The target is subunit B of a bacterial aspartyl/glutamyl-tRNA amidotransferase, or more likely one domain of it. The site is a mostly helical, polar surface with a couple of phenylalanines, and the binder is an antibody Fv.

Target: MKQITDSGAIESLVDEVLAANAANVAEFKAGKEKAFNALVGQVMKAAKGKANPQQVNDLLRKKLTD

Starting Fv: VH: EVQLVESGGGLVQPKGSLKLSCAASGFTFSKYYMNWVRQAPGKGLEWVARIRVKSLDYATYYADSVKDRFTISRDDSQSMLYLQMNNLKTEDTAMYYCVRIHQGTPGGIYTIYLDYWGQGTLVTVSA VL: DIQMTQSTSSLSASLGDRVTISCRASQDDGLGVNWYQQKPDGTVKVLIYYADYLASGVPSRFSGSGSGTDYSLTISNLEQEDIATYFCQQGDDVPVTFGGGTKLEIK

Here is the predicted structure of the unmutated complex.
């Protein structure tokens, strides 16, 4: 079973998770930095553990802070 | 080389106002959250305020002890952080530090820490 | 809000000693604890983040450990430049809170 290495595929999972987890996004925007780790967990769950956690963190941070 | 240089401290009477500045250099200022942290003489460190970045609407957060009296702000074009202090009290006497926040992902876990601190500027509130 | 407690406010040790400074959080936020060093001249720098990661440029004689609510900073082979006050800090949420500090002196 191949690990997901396509950055576009991981970015799509990130976009889906952000759209589906508005409460965690709202908590993060309200100053709860730990809500970010909940979003990472949801992306890793959607990827069935086959995504690189550092890559997921980097993409989520970019999407939420850039 | 990252540098944070505070200024604007001084002697002020109770109920007075003072505006602190912090000049940042050596990094892309607009990408970083910033804090003010203070230390009363002989005491420990106390967080005062945080400001986020433009993509998070420059959201601000304050310690309860200063809420509604202090305002943190930033000017990304000049790489400046500010602290407007109003209705000052004797308990606001402290060294005020400008502090950069680093965001890291150790072991895939997002965390933040206060990675660069200025030298501080002293505020004395005395009758 | 998370309260951070450093039960030892000051500590004396000899050059070359191993020293351990303790910190307790009032609740576990899952994100560990950061440690800071404040030199006598007032300069502050980060030593450890997320319980046990060494910050860039920090000597390897510094280490962190702990999980949940109990954390410690260890300095092995104590040197003269380690005279400082050490603060722990909860790692992620506002309001940001620090422990009361532990002043380390060389006897």
């Amino acid at each position: 079973m191949k690990q997901i290495t396509d950055s576009g595929a991981i970015e799509s999972l990130v976009d889906e998770v952000l759209a589906a987890n508005a409460a965690n996004v709202a908590e993060f925007k309200a100053g709860k930095e730990k809500a970010f780790n909940a979003l990472v967990g949801q992306v890793m769950k959607a990827a069935k553990g086959k995504a690189n956690p550092q890559q997921v963190n980097d993409l989520l941070r970019k999407k939420l802070t850039d | 080389e990252v540098q944070l240089v505070e200024s604007g401290g001084g002697l002020v009477q109770p109920k007075g106002s003072l505006k602190l500045s912090c000049a940042a250099s050596g990094f892309t200022f607009s990408k970083y959250y910033m804090n003010w942290v203070r230390q009363a003489p002989g005491k420990g460190l106390e967080w005062v305020a945080r400001i986020r970045v433009k993509s998070l609407d420059y959201a601000t957060y304050y310690a309860d002890s200063v809420k509604d009296r202090f305002t943190i702000s930033r000017d990304d074009s000049q790489s400046m952080l500010y602290l407007q202090m109003n209705n000052l009290k004797t308990e606001d006497t402290a060294m005020y530090y400008c502090v950069r926040i680093h965001q890291g992902t150790p072991g895939g876990i997002y965390t933040i820490y206060l990675d660069y601190w200025g030298q501080g500027t002293l505020v004395t509130v005395s009758a | 809000d998370i309260q951070m407690t450093q039960s030892t406010s000051s500590l004396s040790a000899s050059l070359g000693d191993r020293v351990t400074i303790s910190c307790r959080a009032s609740q576990d936020d899952g994100l560990g604890v950061n440690w800071y060093q404040q030199k006598p001249d007032g300069t502050v720098k980060v030593l450890i983040y997320y319980a046990d990661y060494l910050a860039s440029g920090v000597p390897s004689r510094f280490s962190g450990s702990g999980s949940g609510t109990d954390y410690s900073l260890t300095i092995s082979n104590l040197e003269q430049e380690d005279i400082a006050t050490y603060f722990c800090q909860q790692g992620d949420d506002v309001p940001v809170t620090f422990g009361g500090g532990t002043k380390l002196e060389i006897k």

Structures and binding effects here all come from prediction, not measurement. Numbering is sequential along each chain rather than by an antibody scheme. Binder residues are labelled VH or VL, and unlabelled ones are the target's.

The first mutant is VH Q103R, in CDR-H3, where the glutamine only grazes Arg61. It is predicted to improve binding and becomes the running best. The arginine hydrogen-bonds to Thr65 and packs against it, so the extra reach seems to outweigh having another positive charge near Arg61.

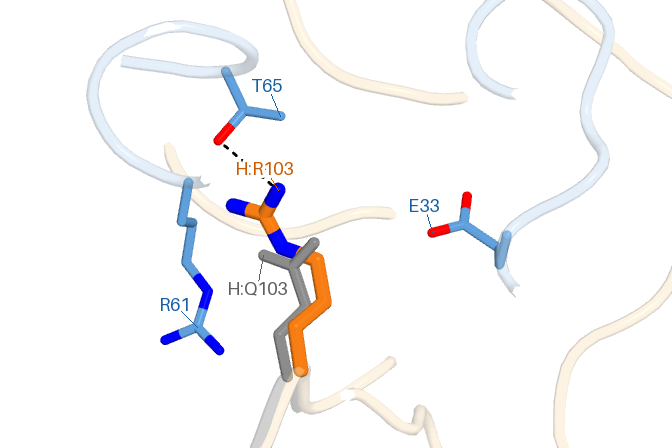
VH Q103R near Glu33, Arg61 and Thr65, with the old side chain gray, the new one orange and target residues blue. Only one of the repeated predictions is pictured each time, with dashes for its possible hydrogen bonds; the text follows the consensus of the predictions, so the two can differ.

VH Y110N replaces a CDR-H3 tyrosine that rests against Phe28, Glu33 and Phe36, hydrogen-bonds to Glu33, and bonds to Asn37 through its backbone. According to the prediction, the binder holds the target about as well as before, so the tyrosine stays. Asparagine keeps Phe36 and Asn37 and bonds to Arg61, but loses Phe28 and Glu33, while VH Arg103 lets go of Thr65. Gains and losses apparently cancel.

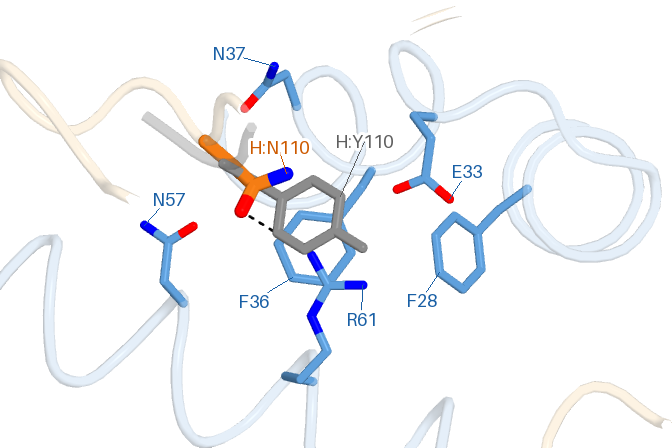
VH Y110N with Phe28, Glu33, Phe36, Asn37 and Arg61.

VH Y110I puts isoleucine in place of the same tyrosine. The change badly hurts predicted binding, and no reliable pose emerges. A branched hydrocarbon side chain cannot hydrogen-bond to Glu33 or Arg61, which may be the problem.

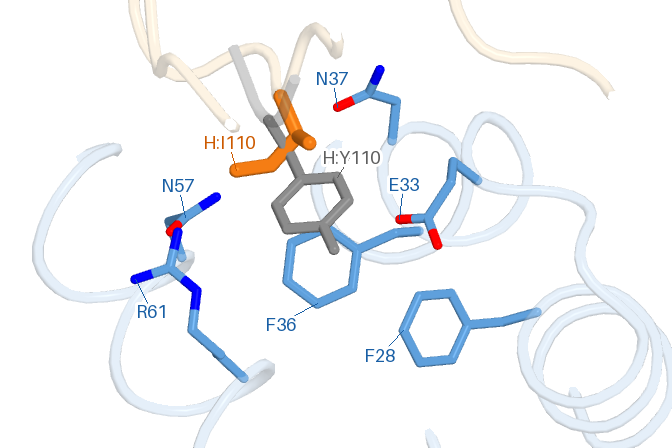
VH Y110I with Phe28, Glu33, Phe36, Asn37 and Arg61.

VH Y110H tries a smaller ring there. It is expected to improve binding and is carried forward. Histidine keeps the Phe36 and Asn37 contacts and hydrogen-bonds to both Glu33 and Arg61. Tyrosine and asparagine each manage only one of that pair, so bridging them likely explains the gain.

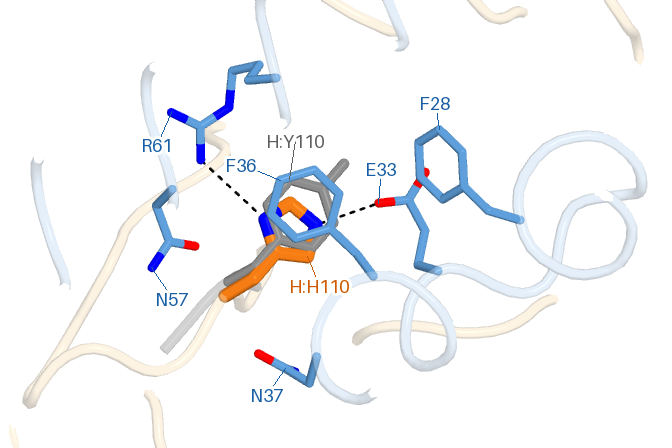
VH Y110H with Phe28, Glu33, Phe36, Asn37 and Arg61.

VL D29E lengthens a CDR-L1 aspartate that brushes Lys34. The prediction has the binder holding on no better or worse, and the running best stands. Glutamate forms a salt bridge and a backbone hydrogen bond with Lys34, but exposed charge pairs often add little, since water competes for both partners.

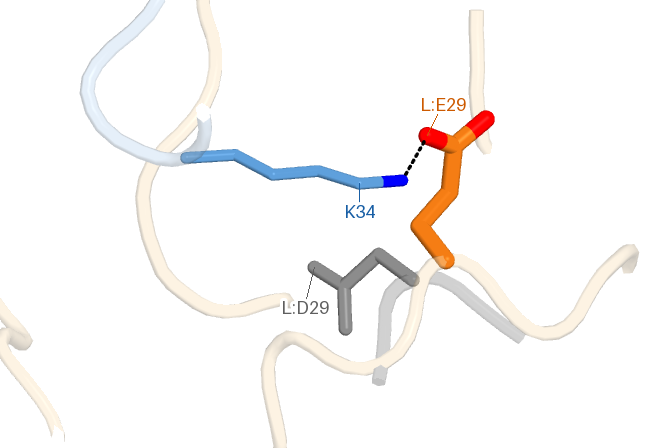
VL D29E beside Lys34.

VH G104T adds a side chain to a CDR-H3 glycine that just reaches Arg61. The change hurts predicted binding and is dropped. Threonine makes the same faint contact, so the contacts offer no explanation, though its branching may strain the loop.

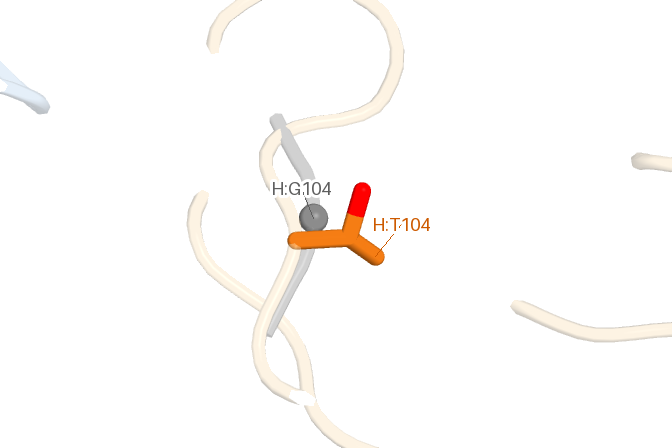
Close-up of VH G104T, with no target residue near enough to draw.

VH L56Q swaps out a CDR-H2 leucine that lies against Phe28. It is predicted to impair binding and is not kept. Glutamine sits against Thr65 instead, and VH Tyr33 loses its grip on Glu33. The phenyl ring presumably prefers a nonpolar neighbor.

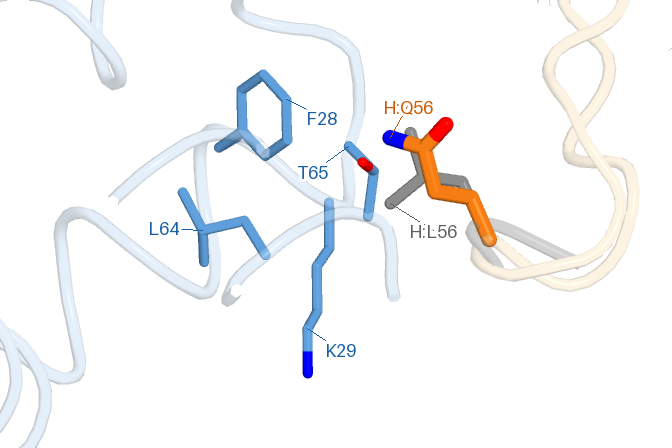
VH L56Q with Phe28, Lys29, Leu64 and Thr65.

VH R52Q alters a CDR-H2 arginine that salt-bridges Glu33, packs against Gly31 and hydrogen-bonds to the backbone of Phe28 and Lys29. According to the prediction, the binder gets worse at holding the target, so the arginine stays. Glutamine only skims Lys29, Gly31 and Glu33, apparently lacking the length and charge to serve helix backbone and carboxylate together.

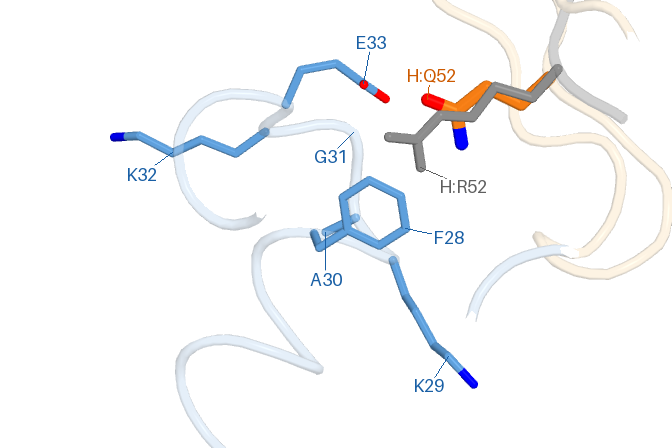
VH R52Q with Phe28, Lys29, Gly31 and Glu33.

The next mutant combines VH S55Y and T105Y with VL L31N and D92N. VH Ser55 hydrogen-bonds to the Thr65 backbone, and VH Thr105 bonds to Gln54 and leans on Asn57. VL Leu31 lightly touches Lys34 and Asn37, as VL Asp92 does Glu33. The combination severely hurts predicted binding and is discarded. VH Tyr55 rests on Leu64 and Thr65, VH Tyr105 bonds to Arg61, and both VL asparagines remain marginal. The hydrogen bonds to Thr65 and Gln54 go, along with one from VH Gly108 to Asn57. Crowding by the rings is plausible, but no single mutation can be blamed.

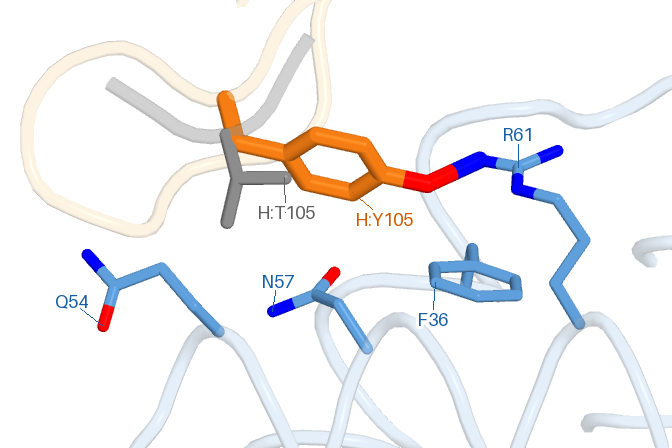
VH T105Y with Phe36, Gln54, Asn57 and Arg61.

VH R52D, S55I, G108A and I112T also come together. Besides VH Arg52's network and VH Ser55's bond to Thr65, they involve VH Gly108, whose backbone bonds to Asn57, and VH Ile112, which lies against Glu33. The set is expected to impair binding greatly, and with no credible pose it is dropped. An aspartate facing Glu33 should be repelled, though that effect is not isolated.

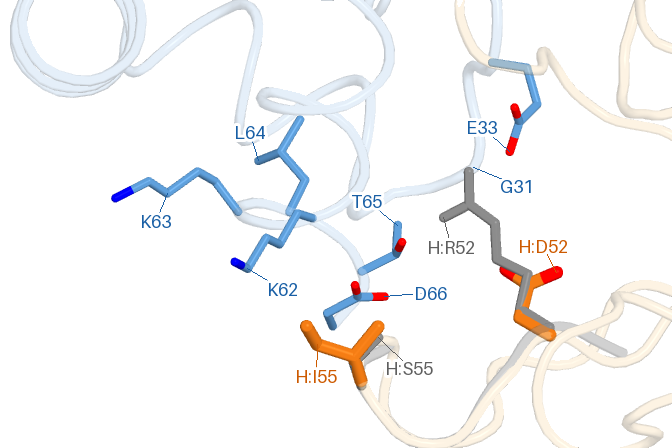
VH R52D and S55I, overlaid on the earlier design's pose, with Gly31, Glu33, Leu64, Thr65 and Asp66.

Another mutant joins VH R52W, L56V and I109D with VL D29S. VH Arg52 and Leu56 both contact Phe28, while VH Ile109 grazes Asn37 and VL Asp29 grazes Lys34. According to the prediction, this binder is far worse at holding the target, and it is set aside. No dependable pose is found. Losing the arginine is a suspect, given VH R52Q, but the other mutations may contribute.

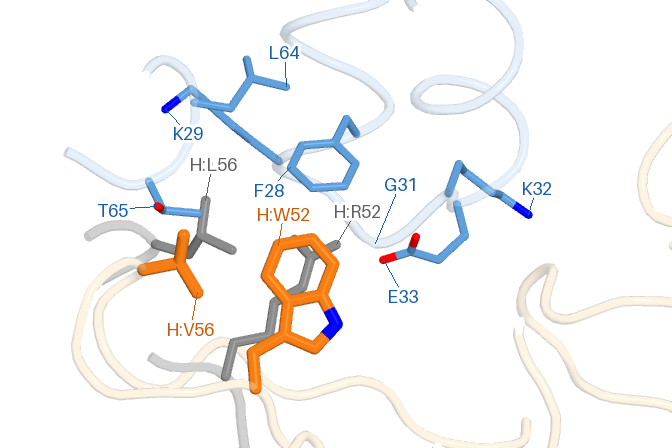
VH R52W and L56V with Phe28, Lys29, Gly31, Glu33 and Thr65.

VL D93W replaces a CDR-L3 aspartate that lies against Lys32, salt-bridges Lys34 and hydrogen-bonds to the backbone of Glu33 and Lys34. The change hurts predicted binding, so the aspartate stays. Tryptophan keeps only the Lys32 packing, suggesting that bulk cannot replace a well-placed carboxylate on this lysine-rich turn.

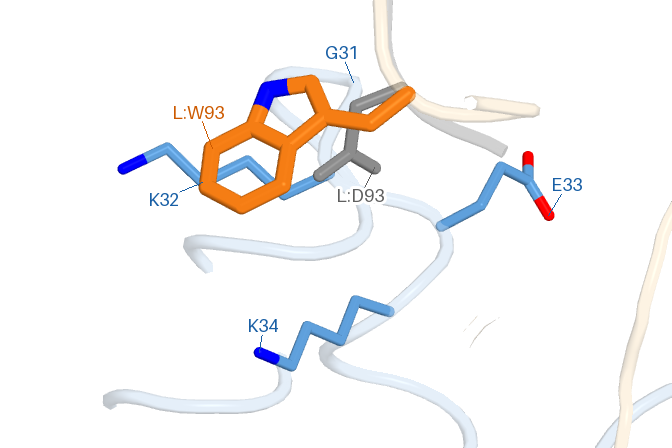
VL D93W with Gly31, Lys32, Glu33 and Lys34.

Next door, VL D92A trims the aspartate that brushes Glu33. It is predicted to make little difference to binding and is not adopted. Alanine packs against Glu33, and the old carboxylate seems to contribute little.

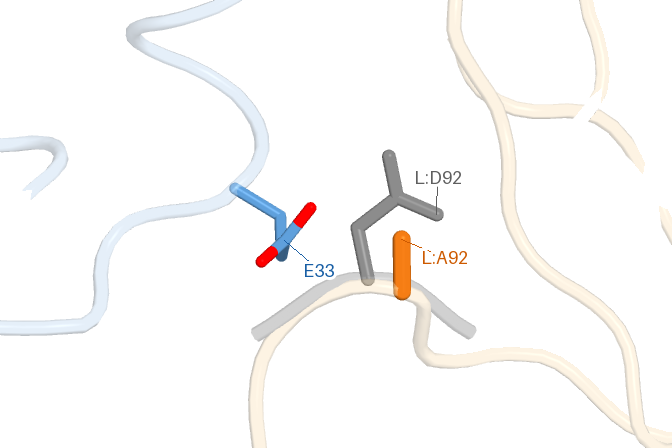
VL D92A beside Glu33.

VH S55G, L56D, R103H and G108T change residues that contact Thr65, Phe28, Arg61 and Asn57, respectively. The prediction makes this binder much worse at holding the target, and the running best stands. There is no trustworthy pose to inspect. A charge beside Phe28 could be costly, in line with VH L56Q, but the effects cannot be separated.

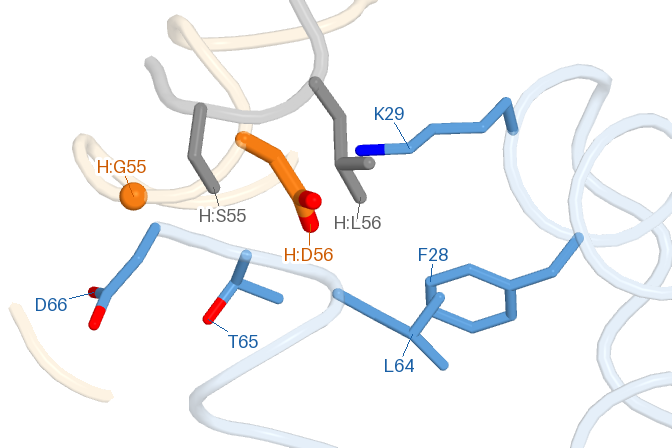
VH L56D and S55G with Phe28, Lys29, Leu64, Thr65 and Asp66.

VH G104S returns to the glycine at the edge of Arg61. The change is about neutral for predicted binding, and glycine stays. Serine makes no lasting target contact. That it is tolerated suggests threonine's trouble comes from branching or bulk.

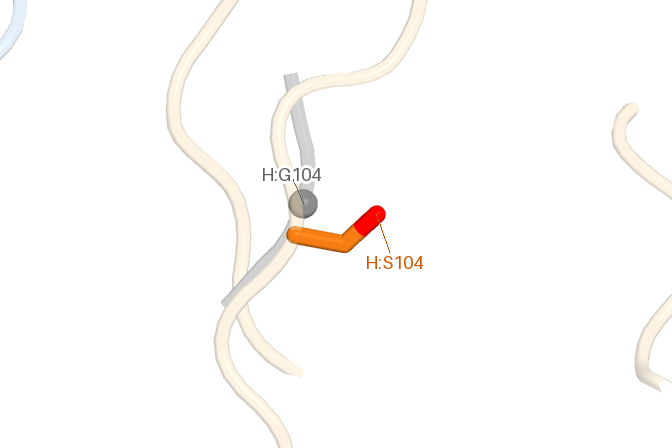
Close-up of VH G104S, with no target residue near enough to draw.

VH Y33R replaces a CDR-H1 tyrosine that packs against Glu33 and hydrogen-bonds to it. It is expected to impair binding severely and is dropped. The arginine does salt-bridge Glu33, but the packing is gone. VH Arg52 already pairs with that glutamate, so a second cation may add more repulsion than attraction.

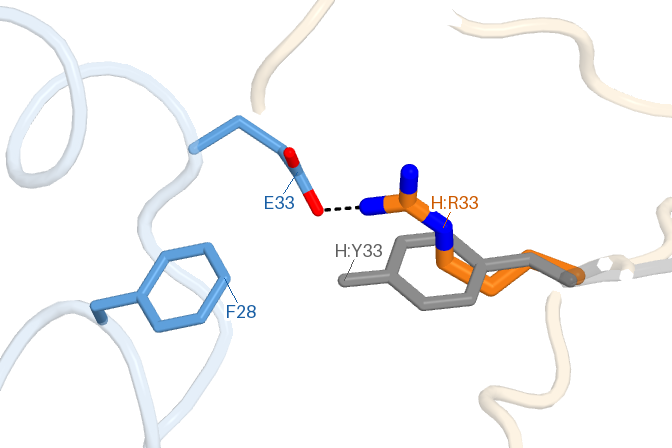
VH Y33R with Phe28 and Glu33.

VL D92H puts a ring in place of the aspartate bordering Glu33. According to the prediction, the binder holds the target about equally well, so it is not kept. Histidine finds no persistent contact, again suggesting the aspartate is dispensable.

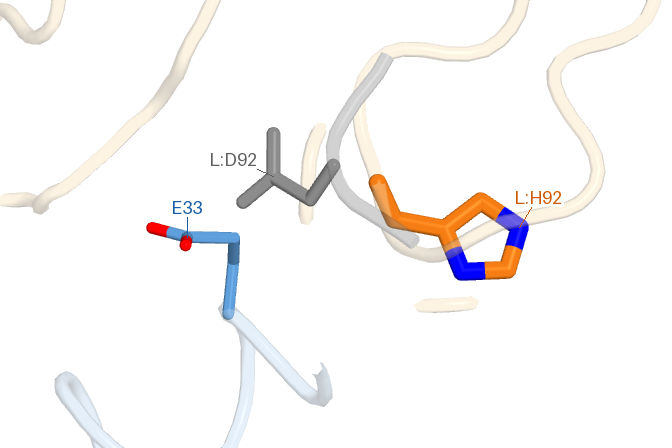
VL D92H beside Glu33.

VH S55A and H102N are combined with VL D29E and D92Y. VH Ser55 bonds to the Thr65 backbone, VH His102 has no stable contact, and the VL aspartates skim Lys34 and Glu33, respectively. The combination helps predicted binding and becomes the running best. VL Tyr92 packs against Glu33 and Lys34 and hydrogen-bonds to Asn37, and the VH Gly104 backbone bonds to Arg61. VH Ala55 still rests on Thr65, while VH Asn102 and VL Glu29 make no consistent contact. The tyrosine's reach is a plausible cause, but no mutant isolates it.

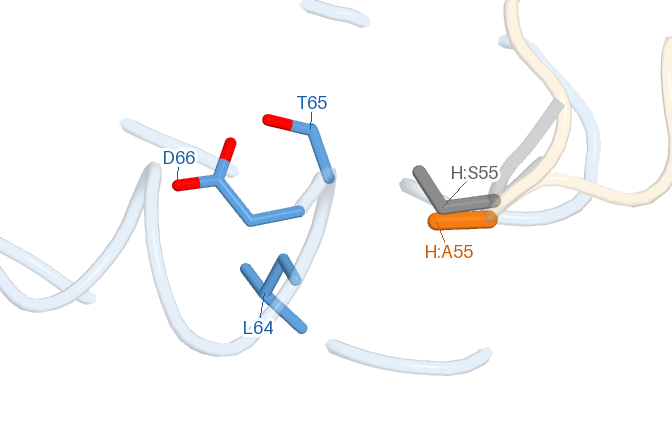
VH S55A with Leu64, Thr65 and Asp66.

That last mutant is the best overall, predicted to bind far better than the start. It carries VH S55A, H102N, Q103R and Y110H, plus VL D29E and D92Y.

Final Fv: VH: EVQLVESGGGLVQPKGSLKLSCAASGFTFSKYYMNWVRQAPGKGLEWVARIRVKALDYATYYADSVKDRFTISRDDSQSMLYLQMNNLKTEDTAMYYCVRINRGTPGGIHTIYLDYWGQGTLVTVSA VL: DIQMTQSTSSLSASLGDRVTISCRASQDEGLGVNWYQQKPDGTVKVLIYYADYLASGVPSRFSGSGSGTDYSLTISNLEQEDIATYFCQQGYDVPVTFGGGTKLEIK

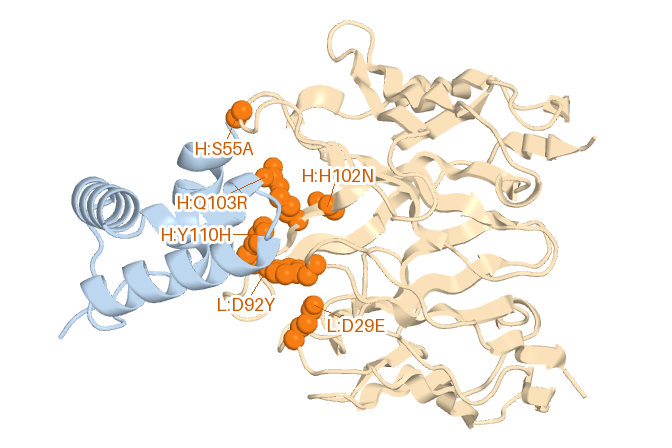
The final complex, with the target pale blue, the binder pale orange and the mutated side chains as orange spheres.

The predictions favor a binder built around Glu33, with VH Arg52 supplying charge and backbone hydrogen bonds, VH Tyr33 a ring and hydroxyl, and VH His110 a compact polar bridge to Arg61. They also favor nonpolar VH Leu56 against Phe28, acidic VL Asp93 at Lys34, and long VH Arg103 reaching Thr65. VL position 92 is permissive, with tyrosine making the fullest contact.

They disfavor replacing VH Arg52, a second arginine at VH position 33, branched residues at VH positions 104 and 110, a polar side chain at VH position 56, and trading VL Asp93 for bulk. A new salt bridge alone is no guarantee of better predicted binding.